Biochemist: The target is a hydrolase from Micrococcales: MIAAVLWDMDGTIVDSEPAWVRAQGVLAARFGCAWTRVDALALIGSTMEQTVRSLQAAGVELGDAEVEAALERDVLAEMRRGLSWRPGARELLRDVHRGGVPQAIVTTSSRVVAQVVVDALASELPLAALVTGDDVTRGKPDPEPYLLAAATLGLDIARCVAIEDSPTGLAAAVASGAVAIGVPHDAVLAAGADRTIWPTLAGRGLRDLVELAEARR

The starting minibinder is: PPGLTPSFERLFALIERHYGRSPEAMREIRKYKRKAESGDLKAQLEAIYKLRRFLKRHNRRERAR

Here is the predicted structure of the unmutated complex.
Amino acid sequence: MIAAVLWDMDGTIVDSEPAWVRAQGVLAARFGCAWTRVDALALIGSTMEQTVRSLQAAGVELGDAEVEAALERDVLAEMRRGLSWRPGARELLRDVHRGGVPQAIVTTSSRVVAQVVVDALASELPLAALVTGDDVTRGKPDPEPYLLAAATLGLDIARCVAIEDSPTGLAAAVASGAVAIGVPHDAVLAAGADRTIWPTLAGRGLRDLVELAEARR
Amino acid sequence: PPGLTPSFERLFALIERHYGRSPEAMREIRKYKRKAESGDLKAQLEAIYKLRRFLKRHNRRERAR
Repeated sequence: MIAAVLWDMDGTIVDSEPAWVRAQGVLAARFGCAWTRVDALALIGSTMEQTVRSLQAAGVELGDAEVEAALERDVLAEMRRGLSWRPGARELLRDVHRGGVPQAIVTTSSRVVAQVVVDALASELPLAALVTGDDVTRGKPDPEPYLLAAATLGLDIARCVAIEDSPTGLAAAVASGAVAIGVPHDAVLAAGADRTIWPTLAGRGLRDLVELAEARR
Repeated sequence: PPGLTPSFERLFALIERHYGRSPEAMREIRKYKRKAESGDLKAQLEAIYKLRRFLKRHNRRERAR
């Protein structure tokens, strides 16, 4: 038995990176900046602060908050028109829900961005908690976001399963004491005794999560 | 419920490690930990919420220095 499933969002539930890449290009074009695919790819996995600095260095003459707002505005508009779901993610979310196991999203994204995904899921499967970058004092790879999620649910983190696509997020999950599953998307995830790597969520169900959690006890 | 849940215990321990060299932060951490230990889950959630708000303000002040 597992107490909860704690989901990373970007790269795990949804593939949101293309929307961010497009928003960067639009903003750079507004200022006539040279902003190539190489520049955008270099920012994959970067913090908002790093992205803002890179765009400013390229010639975007806006303050920090204005850059962030412009990017978020475009990303939100795109995500509201439609989300790109990762293979197997919604199916596993539904199966966990049918099994009566609570679920949370644990993301570095802002609450505004995360809410789009929460809202898109809400008609079928309510989430029990949402932990965003706005909610923590230290983000991934610090274990705080995962510990906060379990604490919010009143649950023992050691009985939770965390699902991640990134090295920094997987490190956070492992450090928290959760049963950690990595499902690679854009980054290579290292194997190790303290985590499990699945090539995809497609074809996975609650039974697979329970079996994994029981094997690690 | 008796005391902190395992997740709250680990969360407070983590926060104490992060802020152990700040007497101001540690005073607030200890205050909210005591409130959390003496209450039910609702009280524990309120305590950690207020502590996190304080710590975020504290972090902004320290970065501005």

Structural biologist: All the structures and binding outcomes here are computed predictions rather than measurements.

Biochemist: Is changing the binder's leucine 45 to valine an upgrade for binding?

Structural biologist: No, it's a large predicted downgrade. Leu45, in helix 3, rests against target Thr152, and the valine variant cannot be placed reliably. Shorter reach may matter in this sequence, but that is only an inference.

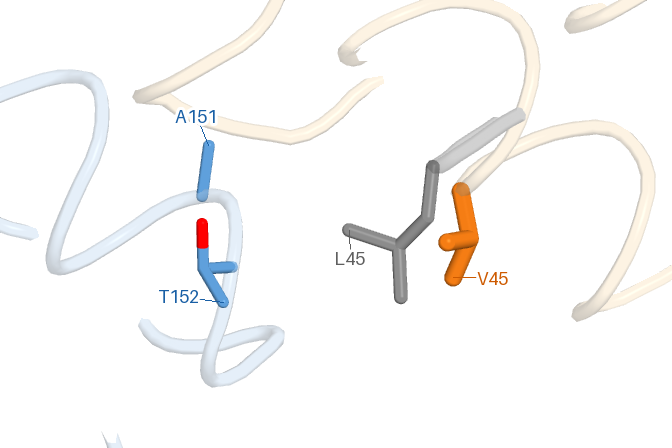
Leucine 45 to valine, overlaid on the parent pose near target Ala151 and Thr152, with the old side chain gray, the new orange and target residues blue. Each close-up shows one of several predicted models, with close polar atoms joined by dashes; the text counts only contacts that most of the models share.

Biochemist: Could proline 6 to asparagine, arginine 10 to valine and asparagine 59 to tyrosine give a tighter hold?

Structural biologist: No, a looser hold is predicted. In helix 1, Pro6 touches target Asp156, while Arg10 lies against target Leu147 and Ile157 and hydrogen-bonds to the Ser176 backbone. Asn59 only grazes target Thr137. The variant's placement is uncertain, and no single replacement can be blamed.

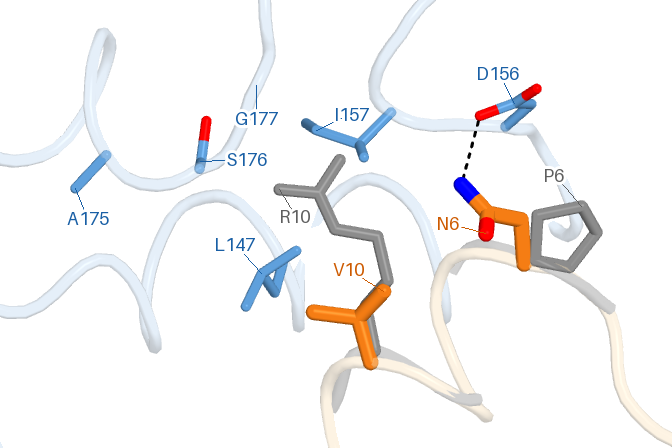
Arginine 10 to valine and proline 6 to asparagine, near target Leu147, Asp156 and Ser176.

Biochemist: Does leucine 11 to isoleucine strengthen the binder's hold?

Structural biologist: No, predicted binding gets much weaker. Leu11, in helix 1, nestles against target Leu147 and Leu148, and isoleucine yields no dependable complex. Both are hydrophobic, so branching nearer the backbone probably spoils the fit.

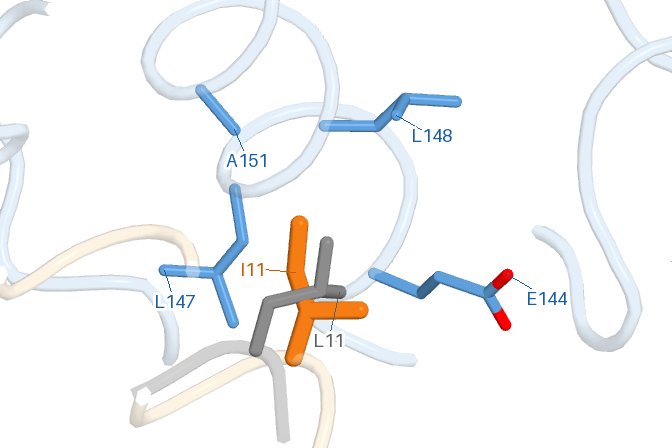
Leucine 11 to isoleucine, near target Leu147 and Leu148.

Biochemist: Is the serine 7 to lysine variant worth synthesizing for tighter binding?

Structural biologist: No, it's predicted to bind far worse. Ser7, in helix 1, tucks against target Ala150 and Ala151 and hydrogen-bonds to the backbone of Leu155 and Ile157. The variant finds no convincing position, plausibly because lysine is too long for that niche.

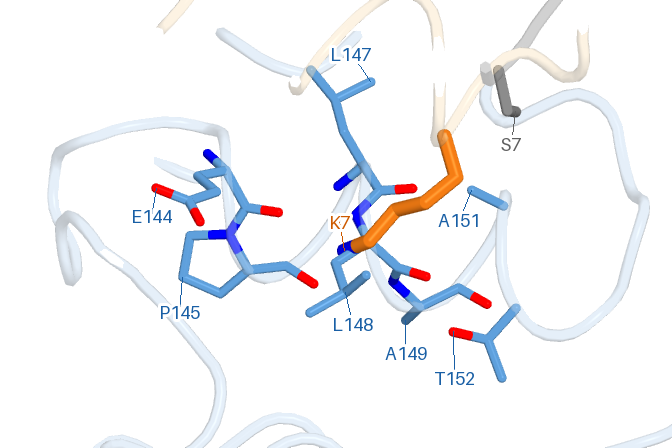
Serine 7 to lysine, overlaid on the parent pose near target Leu147 and Ala151.

Biochemist: Does serine 38 to alanine bring stronger binding than the parent sequence has?

Structural biologist: Yes, stronger binding is predicted, and Ala38 joins the parent sequence. Neither residue at this helix 2 position steadily touches the target, so contacts don't explain it. Alanine favors helices and may steady the fold.

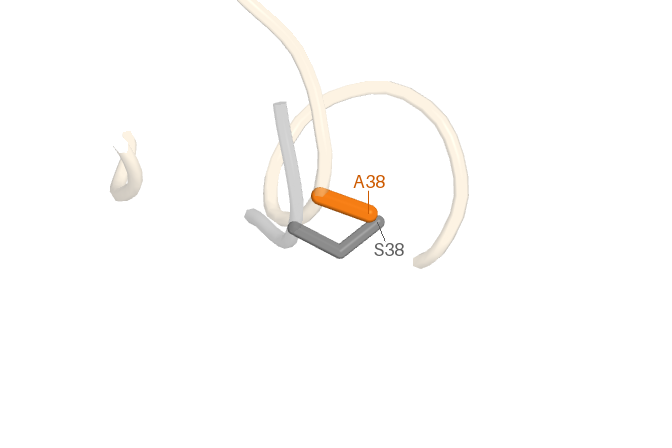
Serine 38 to alanine, with no target residue close enough to draw.

Biochemist: Is phenylalanine 8 to proline, with isoleucine 48 to alanine, an upgrade?

Structural biologist: No, it's a steep computed downgrade. Phe8 covers target Ala151 and Ile48 brushes target Leu148; the variant has no trustworthy placement. Proline could distort helix 1 and alanine could leave a cavity, but this round can't separate them.

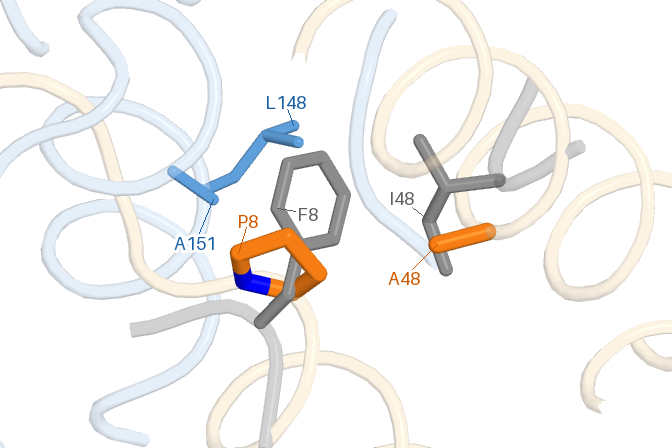
Phenylalanine 8 to proline and isoleucine 48 to alanine, overlaid on the parent pose near target Leu148 and Ala151.

Biochemist: Could arginine 10 to phenylalanine, with arginine 52 to methionine, tighten the hold?

Structural biologist: No, the modelled hold is looser. Phe10 still meets target Leu147 and Ile157 but loses the hydrogen bond to Ser176. Met52, in helix 3, touches target Glu144 instead of bonding to the Asp135 backbone. Either lost bond might contribute.

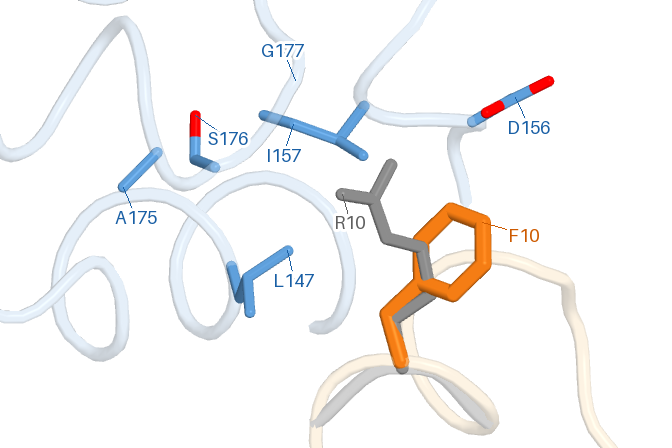
Arginine 10 to phenylalanine, near target Leu147, Ile157 and Ser176.

Biochemist: Does phenylalanine 8 to leucine, with lysine 56 to glutamate, strengthen binding?

Structural biologist: No, predicted binding gets far weaker, with no reliable complex. Leucine may cover target Ala151 less well. Lys56, in helix 3, donates a hydrogen bond to the target's Asp134 backbone; glutamate cannot, and nearby aspartates may repel it. Either replacement could be responsible.

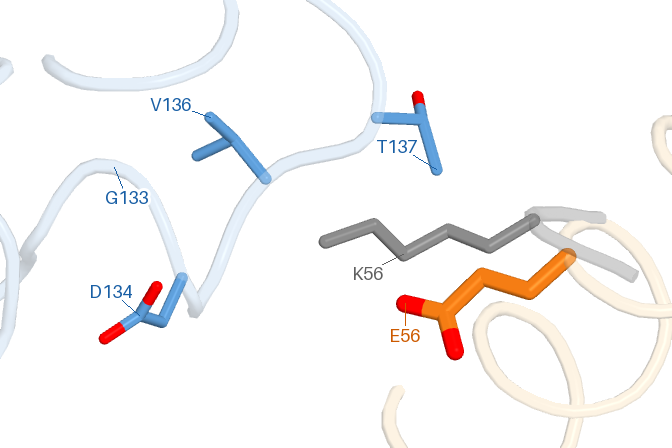
Lysine 56 to glutamate, near target Asp134 and Thr137.

Biochemist: Is leucine 45 to valine, with lysine 56 to leucine, worth synthesizing?

Structural biologist: Yes, likely so: predicted binding improves, and both enter the parent sequence. Val45 keeps the contact with target Thr152, while Leu56 trades the Asp134 bond for packing against target Thr137. Binder Arg10 gains a bond to the target's Ala175 backbone and leaves Ile157. Valine's earlier failure evidently depends on the surrounding sequence, in a way the contacts don't explain.

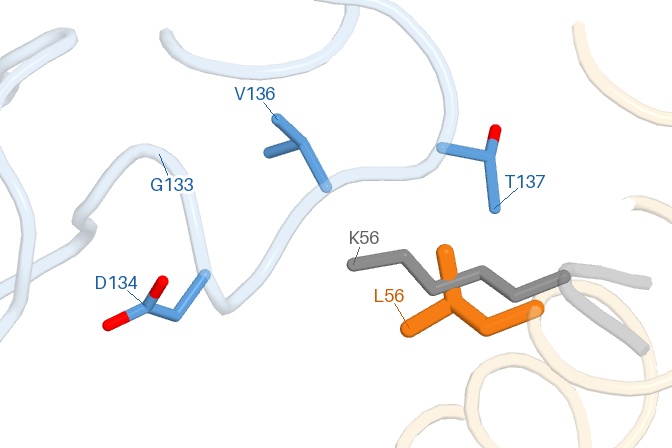
Lysine 56 to leucine, near target Asp134 and Thr137.

Biochemist: Does histidine 18 to asparagine bring stronger binding?

Structural biologist: No, computed binding weakens. His18, in helix 1, leans on target Arg138 and hydrogen-bonds to Asp142. Asn18 touches and bonds to that arginine but loses the aspartate, suggesting the original bond is more valuable.

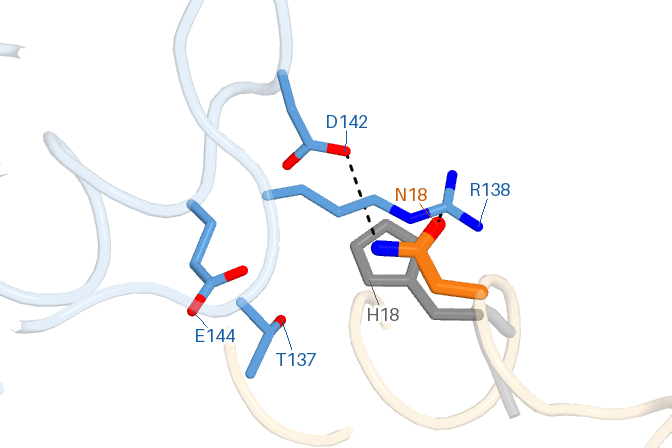
Histidine 18 to asparagine, near target Arg138 and Asp142.

Biochemist: Is arginine 10 to lysine, with leucine 56 to lysine, an upgrade?

Structural biologist: No, it's a predicted sideways move, so the parent sequence stays. Lys10 lies against target Leu147 and Ile157 without arginine's backbone bonds. Lys56 regains the bond to target Asp134, while binder Leu55 leaves target Thr137. Gains and losses may cancel.

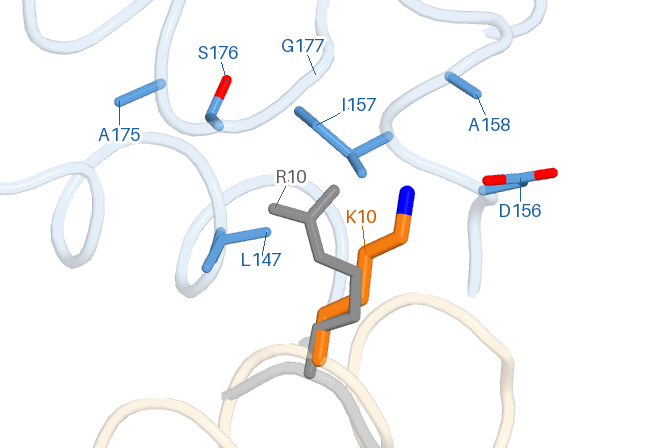
Arginine 10 to lysine, near target Leu147, Ile157, Ala175 and Ser176.

Biochemist: Could histidine 18 to serine give a tighter hold?

Structural biologist: No, a much looser one is expected. Serine seems too short: it scarcely reaches target Arg138 and makes no bond to Asp142. New contacts from binder Tyr49 to target Asp135 and binder Arg52 to target Asp134 don't compensate.

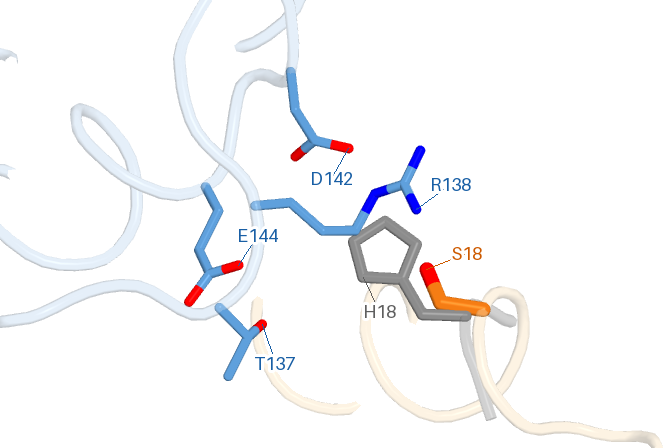
Histidine 18 to serine, near target Arg138 and Asp142.

Biochemist: Does phenylalanine 8 to tyrosine, with asparagine 59 to threonine, strengthen the hold?

Structural biologist: No, modelled binding gets far weaker. Phe8 sits on target Ala151, Asn59 skims target Thr137, and the variant's placement is unresolved. Tyrosine's hydroxyl may fit poorly in a nonpolar contact, though this round doesn't isolate it.

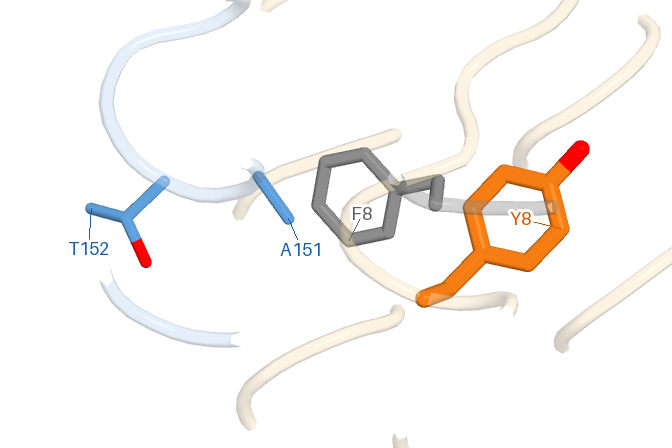
Phenylalanine 8 to tyrosine, overlaid on the parent pose near target Ala151 and Thr152.

Biochemist: Is a variant combining lysine 42 to proline, arginine 52 to leucine and leucine 56 to lysine worth synthesizing?

Structural biologist: Yes, likely so: it's predicted to bind far better and becomes the parent sequence. All three lie in helix 3, where position 42 has no steady target contact before or after. Leu52 gives up arginine's salt bridge and backbone bond to target Asp135 but stays against Leu148. Lys56 bonds to the target's Asp134 backbone while still touching Thr137. Binder Tyr49 now meets target Asp135 and Leu148, and binder Thr5 meets target Gly154. Hydrophobic packing around that target leucine may improve, but credit belongs to the combination.

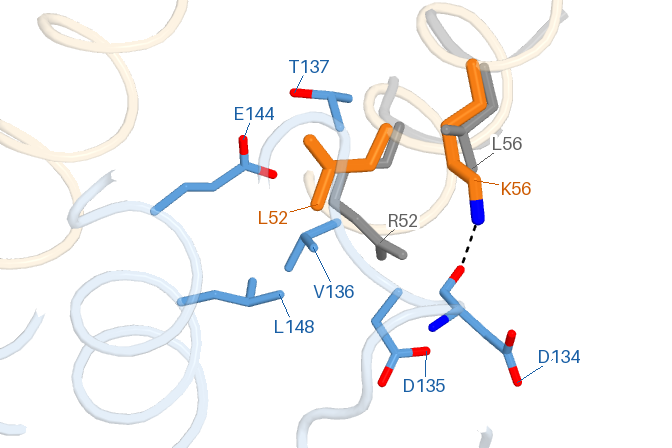
Arginine 52 to leucine and leucine 56 to lysine, near target Asp134, Asp135, Thr137 and Leu148.

Biochemist: Does lysine 56 to methionine bring stronger binding?

Structural biologist: No, predicted binding roughly matches the parent sequence, so lysine stays. Met56 loses the bond to target Asp134 but lies against Val136 as well as Thr137, perhaps an even trade.

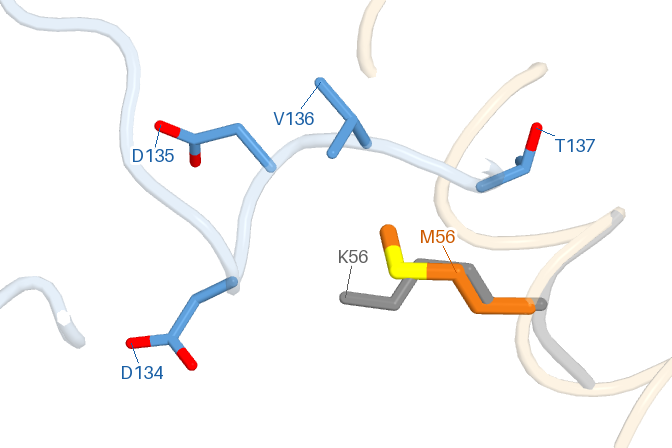
Lysine 56 to methionine, near target Asp134, Val136 and Thr137.

Biochemist: Which design ranks highest overall?

Structural biologist: The one carrying Ala38, Pro42, Val45 and Leu52, which has a confidently modelled interface and far better predicted binding than the start: PPGLTPSFERLFALIERHYGRSPEAMREIRKYKRKAEAGDLPAQVEAIYKLLRFLKRHNRRERAR

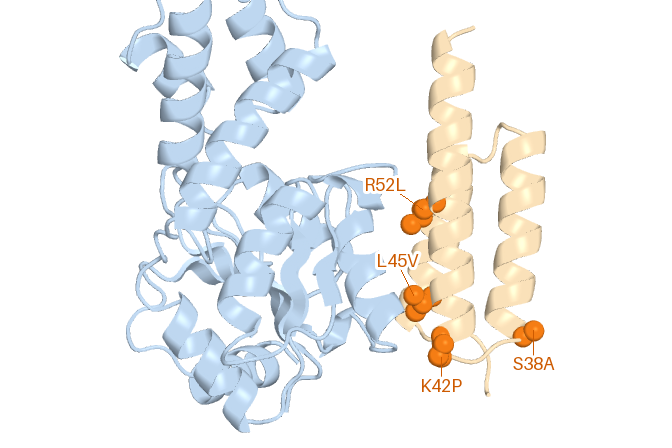
The final complex, with the target pale blue, the binder pale orange and side chains that differ from the start as orange spheres.

Biochemist: What does this target want from a binder?

Structural biologist: The predictions favor two helices covering the target's Leu147, Leu148 and Ala151, with hydrogen bonds around the edges. On binder helix 1, that means small, polar Ser7, hydrophobic Phe8, Leu11 and Leu14, a long, basic residue at 10, and His18 reaching target Asp142. On helix 3, they favor packing from Val45, Ile48, Tyr49 and Leu52, though these aren't individually established. Position 56 accommodates lysine or a sizable nonpolar side chain, and alanine suits position 38, away from the interface.

They disfavor lysine at 7, isoleucine at 11 and smaller residues at 18. Replacing Phe8 or putting glutamate at 56 looks risky, though only combinations show it, and valine at 45 is favored only alongside other replacements.